Side-chain replacements in an antibody Fv modelled against an Oleiphilus nucleotidyltransferase family protein

The starting design is an antibody Fv whose heavy and light chains both rest on the target, a nucleotidyltransferase family protein from an unclassified Oleiphilus. The target sequence may represent a single domain. All structures and binding outcomes here are computed predictions, with no assay behind them.

Target: MPVRPTFKGQPFGLSPDYVQVIAGIVYAVPSVEKAVIFGSRVKGNFHKGSDVDIALYGDLDYSTVSHIQYQLNEETKIPLFFDVVAYSLLENDALKEHIDRVGQLVPGQNS

Starting design: VH: EVQLLESGGDLIQPGGSLRLSCAASGVDIGLYSMSWVRQAPGKGLEWVSIILKDGLLFYADSVKGRFTISRDNSKNTLYLQMHSLRAEDTAVYYCARQLSMRGVEVWGKGTTVTVSS VL: DIVMTQSPSFLSASVGDRVTITCRASQGIYRYLAWYQQKPGKAPKLLIQAAEILESGVPSRFSGSGSGTEFTLTISSLQPEDFATYYCQQSRNFPFTFGQGTKVEIK

Backbone model:
């Protein structure tokens, strides 16, 4: 089983400043109960430019998820792409199982 | 390293049915958006269908109602079920790993479908 | 559907030339544009994602720019292996439409 990677002691290979910006955006939305990072950033097979995969929990619709994704991709100075899904809207059991197994909490909220 | 290998292309008469397969290695396709892109002889690229990582499906209007995209995660295989085939469906069909909102990162080798009387 | 229009459709050039291909979208697509290279009998190959991000392993003579509706692919000094057909593709809205292609041939 691969060890969760760090880059210079940084979770997900992301600077603390980036993690703060991510948390500020996702947790500013009241219906977001918690957010986790999943995919390559938690499996240890990522590179510096890898996407940041985020799953949001809560009573969410696609419009809200799209807006959060837009903010992360277009309204920050983070030079990365974010792929955002709502856990409750997933129709892919393999992805649900992956997120359940490996998802790592985005800090900054007690959700 | 990620490899995508299509199969199932054949010569078939109009109105026929065919199922294309795309065997993946080096990647778990259940965790990614996957698409089909086709190219008619001597023509440009045409997007056909996508299955998003969240499970949503989308189709080009030219194939909607006739083609069905699916995947079998236990076999790490993407499918395109084609019905009511027409001459204009003649093309090389590529399996593709789609980067969400940024394009196709990995292409397969292609499999040829010819629809002719 | 978002229509992607490439220009020129056909281009004849010599080794060493600077080549510029443009791609126009019928509506705003932000930076959600990719460029591909395709050689005869081969699958396409991703060159540039997100309008300007060079894919790993792609030579630095390739560059992309643009946002909104107008995009360019530039080859700063054309090499023999660059004679191919180039496609743009938007990924803002389904269907993810391609441009019609630009064939670059040796003069």
């Amino acid at each position: 089983m691969p060890v969760r990677p760090t880059f210079k002691g940084q979770p997900f290979g992301l600077s603390p400043d980036y993690v703060q910006v991510i948390a500020g955006i996702v947790y500013a939305v009241p219906s977001v109960e918690k957010a986790v990072i999943f995919g390559s950033r938690v499996k240890g097979n990522f590179h510096k430019g890898s996407d940041v995969d985020i799953a949001l929990y809560g009573d969410l619709d696609y419009s809200t998820v799209s807006h959060i994704q837009y903010q992360l991709n277009e309204e920050t100075k983070i030079p990365l792409f974010f792929d955002v899904v709502a856990y409750s809207l997933l129709e892919n059991d393999a992805l649900k199982e992956h997120i359940d197994r490996v998802g790592q909490l985005v800090p900054g909220q007690n959700s | 390293e990620v490899q995508l290998l299509e199969s199932g292309g054949d010569l078939i008469q109009p109105g026929g049915s065919l199922r294309l397969s795309c065997a993946a290695s080096g990647v778990d396709i259940g965790l990614y958006s996957m698409s089909w892109v086709r190219q008619a002889p001597g023509k440009g690229l045409e997007w056909v269908s996508i299955i998003l990582k969240d499970g949503l499906l989308f189709y080009a209007d030219s194939v909607k109602g006739r083609f069905t995209i699916s995947r079998d995660n236990s076999k790490n295989t993407l499918y395109l079920q084609m019905h009511s085939l027409r001459a204009e469906d003649t093309a090389v069909y590529y399996c593709a790993r789609q980067l969400s909102m940024r394009g196709v990162e990995v292409w397969g080798k292609g499999t040829t479908v010819t629809v002719s009387s | 559907d978002i229509v992607m229009t490439q220009s020129p459709s056909f281009l004849s050039a010599s080794v060493g030339d600077r080549v510029t291909i443009t791609c126009r979208a019928s509506q705003g697509i932000y930076r959600y544009l990719a460029w591909y290279q395709q050689k005869p009998g081969k699958a396409p190959k991703l060159l540039i994602q997100a309008a300007e991000i060079l894919e790993s392993g792609v030579p630095s003579r390739f560059s992309g720019s643009g946002s909104g509706t107008e995009f360019t692919l530039t080859i700063s000094s054309l090499q023999p292996e660059d004679f191919a057909t180039y496609y743009c593709q938007q990924s803002r809205n389904f269907p993810f439409t391609f441009g019609q292609g630009t064939k670059v041939e040796i003069k």

Residues are numbered sequentially along each chain, not by an antibody convention. Heavy-chain Lys53 reaches the target's strand residues Asp53 and Asp83, while heavy-chain Arg102 meets target Asp51 and Phe81. Heavy-chain Gly30 and Asp54 hydrogen-bond through their backbones to the target loop holding Glu91 and Asn92. Heavy-chain Leu31, Leu56 and framework Asn73 lie against target helices. Light-chain Tyr30, Arg31 and Tyr32 face the target helix bearing Tyr70, Asn73 and Glu74, and light-chain Ala50 touches target Phe81.

Each design is compared with the template, meaning the best design so far, which is initially the starting Fv.

1. Heavy-chain p.Lys53Asn with light-chain p.Arg31Phe makes the modelled interaction much weaker. In the template, heavy-chain Lys53 (CDR-H2) forms salt bridges with target Asp53 and Asp83, packs against Asp83, Val85 and Leu95, and has a backbone hydrogen bond with Asn92. Light-chain Arg31 (CDR-L1) pairs with target Glu74, hydrogen-bonds to the backbone of target Asn73 and lies against Phe81. The new design cannot be placed reliably on the target. Removing positive charges that face carboxylates is a plausible cause, though the replacements' separate effects are unknown. Neither is kept.

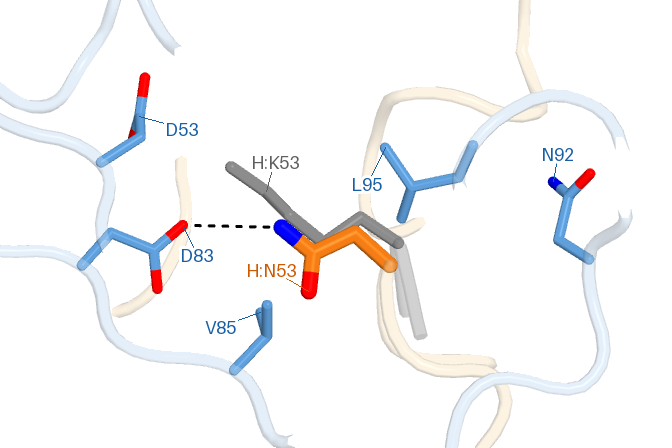
Heavy-chain p.Lys53Asn is shown with target Asp53, Asp83, Val85, Asn92 and Leu95, with the old side chain in gray, the new one in orange and target residues in blue. The close-ups each come from a single predicted structure, whose polar contacts are dashed; only those that persist from model to model count as bonds in the text.

2. With heavy-chain p.Lys53Gly and light-chain p.Arg31Leu, predicted affinity falls steeply. Again no dependable binding arrangement emerges. Glycine has no side chain to reach the target's aspartates, and leucine offers target Glu74 neither charge nor a hydrogen-bond donor. These losses probably matter, and the template stands.

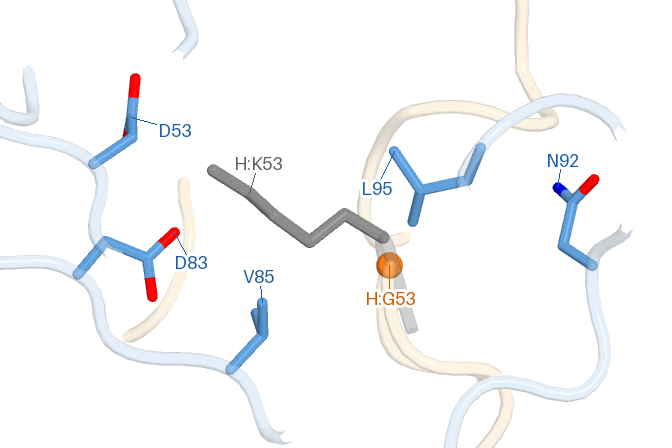
Heavy-chain p.Lys53Gly is shown beside target Asp53, Asp83, Val85, Asn92 and Leu95.

3. Heavy-chain p.Asp54His alone greatly weakens the modelled interaction. The original CDR-H2 aspartate makes a backbone-to-backbone hydrogen bond with target Glu91, and the histidine design has no trustworthy placement. Histidine could in principle make the same bond, so the contacts do not explain the result. Aspartate often stabilizes tight turns and may help shape this loop. It is retained.

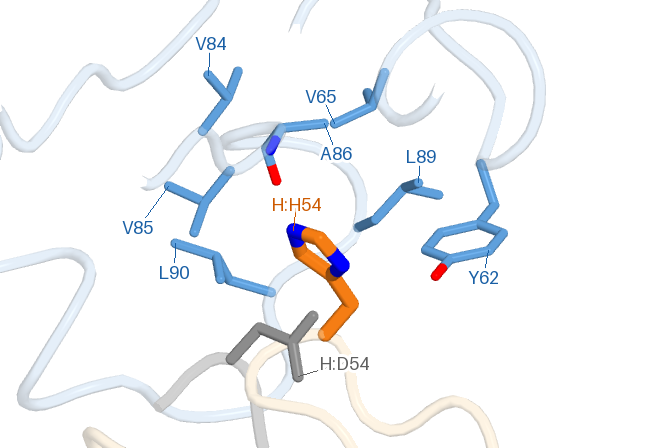
Heavy-chain p.Asp54His is shown with target residues including Tyr62, Val85, Leu89 and Leu90.

4. Predicted affinity drops sharply with light-chain p.Arg31Trp. The position of the Fv on the target becomes uncertain. Tryptophan could pack against target Phe81, but it cannot reproduce arginine's salt bridge to Glu74 and is poorly shaped to mimic its bond to the target Asn73 backbone. Together with the phenylalanine and leucine designs, this isolated replacement suggests that hydrophobic bulk is not enough here. Arginine stays.

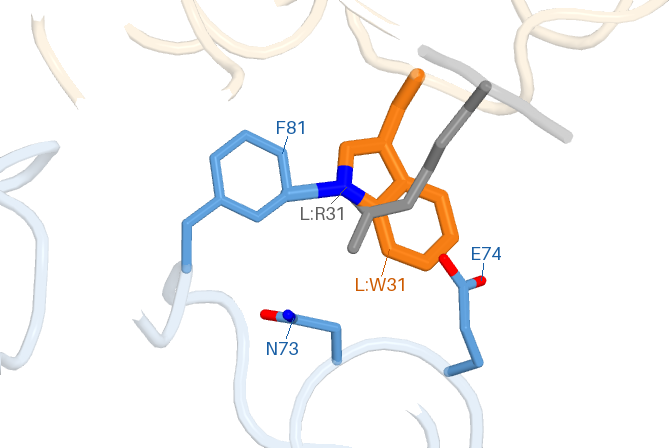
Light-chain p.Arg31Trp is shown near target Asn73, Glu74 and Phe81.

5. Combining heavy-chain p.Arg102Lys with light-chain p.Tyr30Asn leaves the modelled interaction far weaker. Heavy-chain Arg102 (CDR-H3) forms a salt bridge with target Asp51 and packs against Phe81, while light-chain Tyr30 (CDR-L1) rests on target Tyr70. The new complex is too uncertain to assign contacts. Lysine keeps the charge but lacks arginine's flat guanidinium group, and asparagine gives up the aromatic ring. Either change could be responsible, and both are discarded.

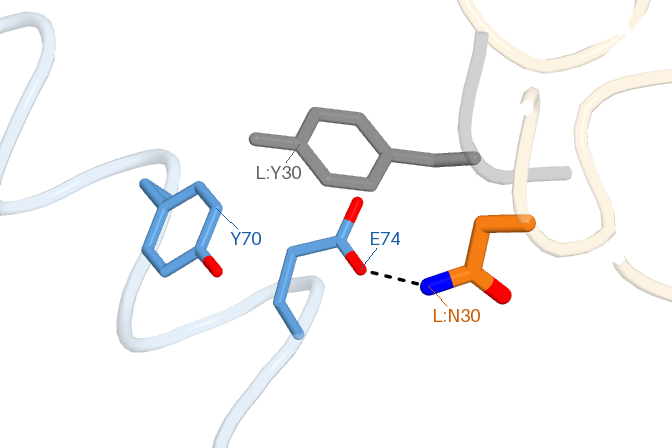
Light-chain p.Tyr30Asn is shown with target Tyr70 and Glu74.

6. Heavy-chain p.Ser100Ala brings a large fall in predicted affinity. The CDR-H3 serine only grazes target Asp83, yet without its hydroxyl the Fv finds no convincing orientation. So light a contact does not account for the loss, although the hydroxyl might help organize the loop. The template is unchanged.

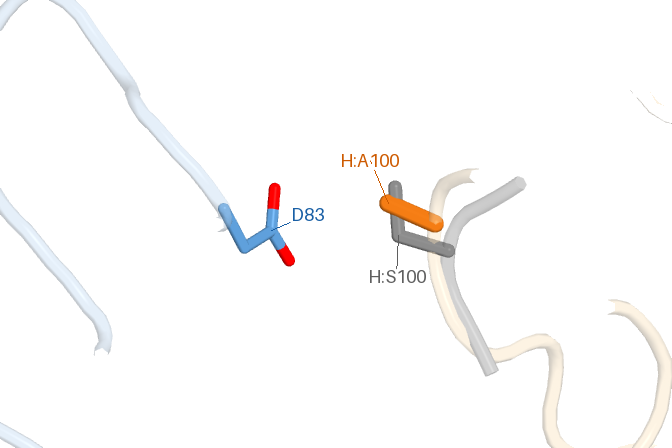
Heavy-chain p.Ser100Ala is shown next to target Asp83.

7. Heavy-chain p.Leu56Arg makes the modelled interaction much stronger. This CDR-H2 position packs against target Tyr62 both before and after, so no new contact explains the gain. Arginine can lay its long side chain along an aromatic ring, and its charge may complement the generally acidic site, but both explanations are inferences. This design becomes the template.

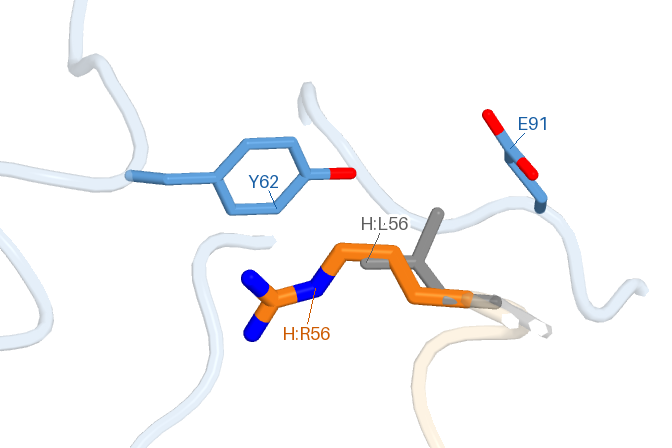
Heavy-chain p.Leu56Arg is shown with target Tyr62 and Glu91.

8. Predicted affinity falls with light-chain p.Tyr32Gln. The CDR-L1 tyrosine both hydrogen-bonds to target Glu74 and packs against it, whereas glutamine makes no lasting contact with the target. Neighbouring light-chain Arg31 also loses its packing against target Phe81. The rigid ring therefore appears to present a donor to the glutamate while supporting its neighbour, which a flexible amide does not manage. Tyrosine is retained.

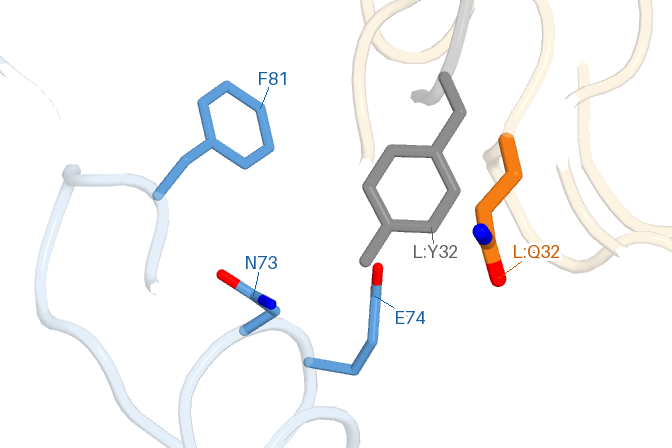
Light-chain p.Tyr32Gln is shown facing target Asn73, Glu74 and Phe81.

9. Under heavy-chain p.Arg56Trp and light-chain p.Arg92Tyr, the modelled interaction becomes far weaker. Heavy-chain Arg56 packs against target Tyr62, while light-chain Arg92 (CDR-L3) has no persistent target contact. The new design yields no reliable complex. It trades positive charge for aromatic bulk at both positions, which may suit an acidic surface poorly, but neither replacement can be singled out. Both arginines stay.

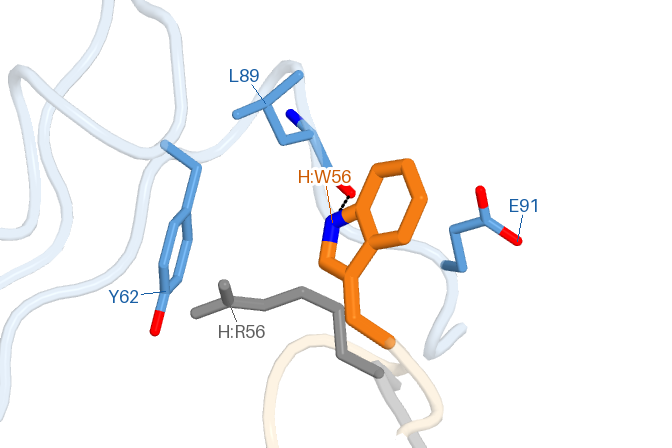
Heavy-chain p.Arg56Trp is shown with target Tyr62, Leu89 and Glu91.

10. Heavy-chain p.Lys53Asn together with heavy-chain p.Arg102Asn lowers predicted affinity greatly. How the Fv sits is left unresolved. The original side chains engage target Asp51, Asp53 and Asp83 and pack against nearby hydrophobic residues. Asparagine, being short and neutral, can form no salt bridge and probably lacks the reach for that packing. The template is kept.

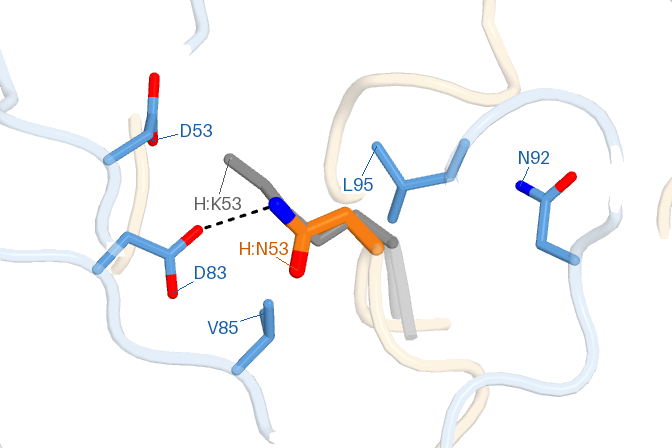
Heavy-chain p.Lys53Asn is shown among target Asp53, Asp83, Val85, Asn92 and Leu95.

11. The modelled interaction weakens markedly with heavy-chain p.Leu31Ala and light-chain p.Tyr32Arg. Heavy-chain Leu31 (CDR-H1) packs against target Leu95 and His98, a surface that alanine is probably too small to cover. Arginine at light-chain position 32 might be expected to pair with target Glu74, but the design has no credible placement in which to see this. The effects cannot be separated, and neither replacement is adopted.

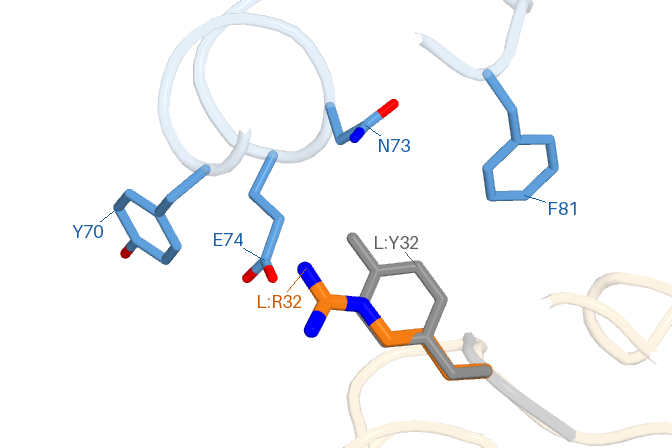
Light-chain p.Tyr32Arg, with the variant laid onto the earlier design's pose, is shown near target Tyr70, Asn73, Glu74 and Phe81.

12. Heavy-chain p.Gly55Ala paired with light-chain p.Tyr32Arg sends predicted affinity far down. The binding geometry is again doubtful. Heavy-chain Gly55 (CDR-H2) only brushes target Glu91 and Asn92, but may permit a backbone conformation that alanine disfavors. The light-chain replacement again removes the tyrosine that holds target Glu74, making it a shared suspect with design 11, though it is not isolated. The template stands.

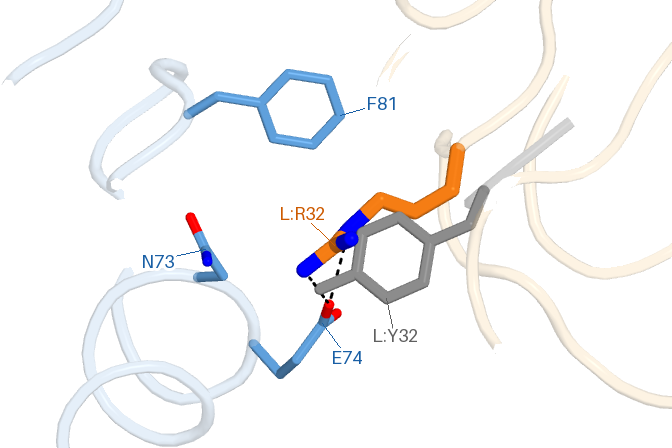
Light-chain p.Tyr32Arg is shown with target Asn73, Glu74 and Phe81.

13. Light-chain p.Tyr30Leu and p.Tyr32Leu together give a much weaker modelled interaction. No well-defined complex results. In the current template, light-chain Tyr30 makes only glancing contact with target Glu74, whereas Tyr32 packs against it and donates a hydrogen bond. A leucine side chain cannot donate that bond, so position 32 is the likelier source of the loss. Neither replacement is carried forward.

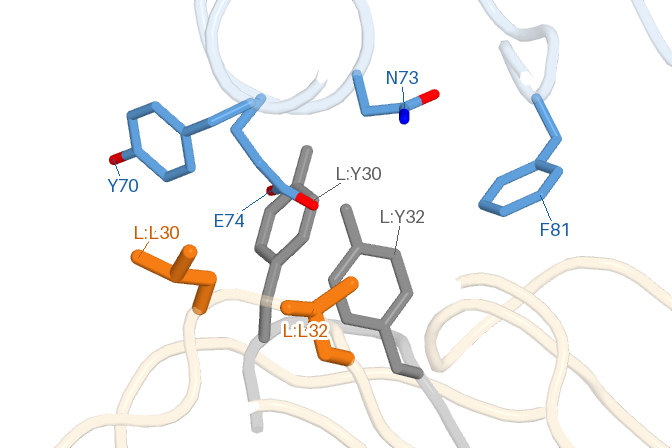
Light-chain p.Tyr30Leu and p.Tyr32Leu are shown beside target Tyr70, Asn73, Glu74 and Phe81.

14. For light-chain p.Tyr30Ile with p.Tyr32Leu, predicted affinity falls a long way. The new isoleucine packs against target Glu74, but the leucine has no stable target contact. Light-chain Arg31 also loses its hydrogen bond to the target Asn73 backbone and its packing against Phe81. As in design 8, removing light-chain Tyr32 coincides with a disturbed neighbour, and the added packing apparently cannot compensate. The template is unchanged.

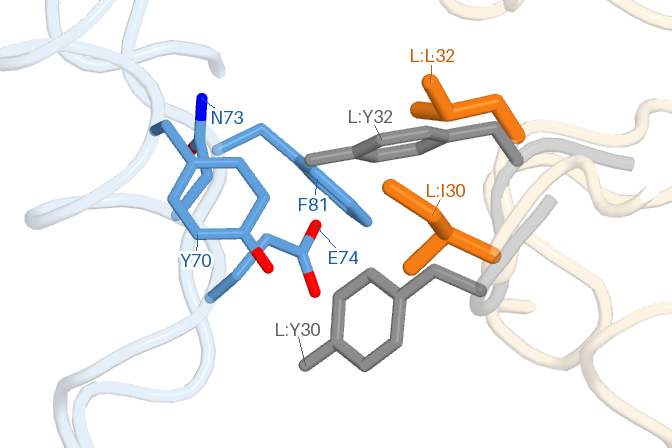
Light-chain p.Tyr30Ile and p.Tyr32Leu are shown against target Tyr70, Asn73, Glu74 and Phe81.

15. With heavy-chain p.Val104Met and light-chain p.Tyr30Leu, predicted affinity rises. Heavy-chain position 104 (CDR-H3) has no sustained target contact as either valine or methionine. The light-chain leucine skims target Tyr70 and Glu74, where tyrosine skims only Glu74. These contacts do not explain the gain or assign it to either replacement. Leucine is nevertheless tolerated at light-chain position 30 here, which points further to the loss of Tyr32 in design 13. Both replacements enter the template.

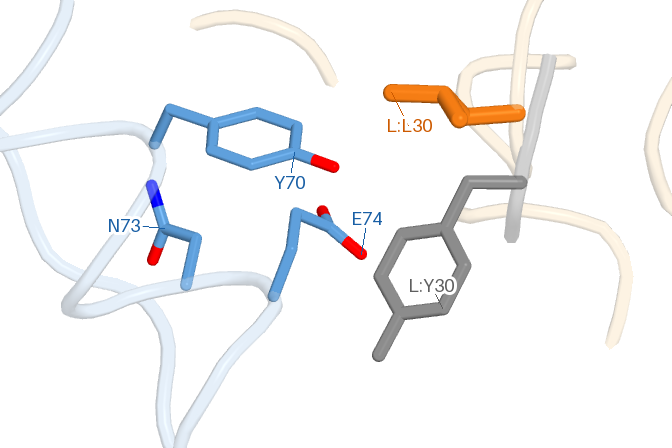
Light-chain p.Tyr30Leu is shown near target Tyr70, Asn73 and Glu74.

16. Heavy-chain p.Ser33His with light-chain p.Ala51Gly strengthens the modelled interaction. The CDR-H1 serine makes no consistent target contact, whereas the longer histidine hydrogen-bonds to target Asp83 and packs against it. Light-chain position 51 (CDR-L2) lacks regular target contact before and after. The histidine offers a plausible explanation, but an indirect contribution from the glycine cannot be excluded. Both are kept.

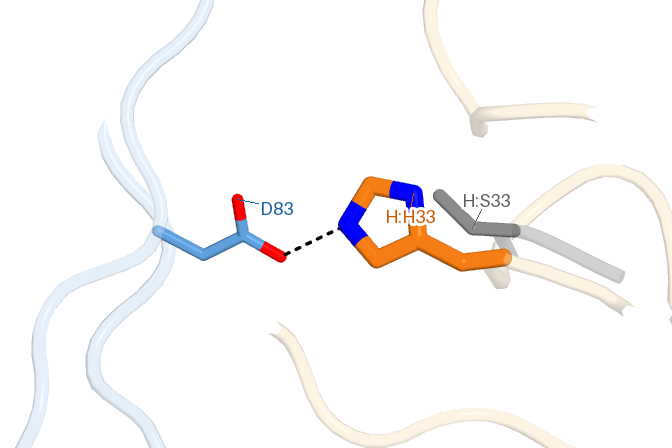
Heavy-chain p.Ser33His is shown with target Asp83.

Design 16 is the best overall, with a confidently modelled interface and predicted affinity far above that of the starting Fv. It carries heavy-chain p.Ser33His, p.Leu56Arg and p.Val104Met, and light-chain p.Tyr30Leu and p.Ala51Gly.

Final design: VH: EVQLLESGGDLIQPGGSLRLSCAASGVDIGLYHMSWVRQAPGKGLEWVSIILKDGRLFYADSVKGRFTISRDNSKNTLYLQMHSLRAEDTAVYYCARQLSMRGMEVWGKGTTVTVSS VL: DIVMTQSPSFLSASVGDRVTITCRASQGILRYLAWYQQKPGKAPKLLIQAGEILESGVPSRFSGSGSGTEFTLTISSLQPEDFATYYCQQSRNFPFTFGQGTKVEIK

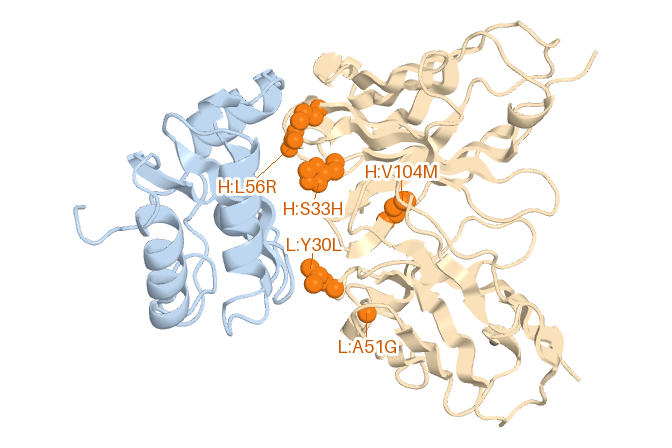
The whole final complex is shown with the target in pale blue, the binder in pale orange and the side chains that differ from the start as orange spheres.

On this target, the predictions favor long, positively charged side chains that meet carboxylates while packing against nearby hydrophobic residues. Heavy-chain Lys53 does this at target Asp53 and Asp83, heavy-chain Arg102 at Asp51, and light-chain Arg31 at Glu74. Of these, only light-chain Arg31 is replaced on its own, so the evidence for the heavy-chain pair is less direct. Target Phe81 gathers packing from heavy-chain Arg102 and light-chain Arg31, Ala50 and Ile53.

Around this core, the predictions favor arginine over leucine at heavy-chain position 56, against target Tyr62, and a hydrogen-bonding aromatic ring, light-chain Tyr32, at target Glu74. The best design also presents heavy-chain His33 to target Asp83, keeps hydrophobic heavy-chain Leu31 against target Leu95 and His98, and preserves the backbone bonds to the target's Glu91–Asn92 loop.

The predictions argue against neutralizing the salt-bridging residues, replacing light-chain Tyr32, or treating heavy-chain Asp54 and Ser100 as dispensable because their side chains make little contact with the target.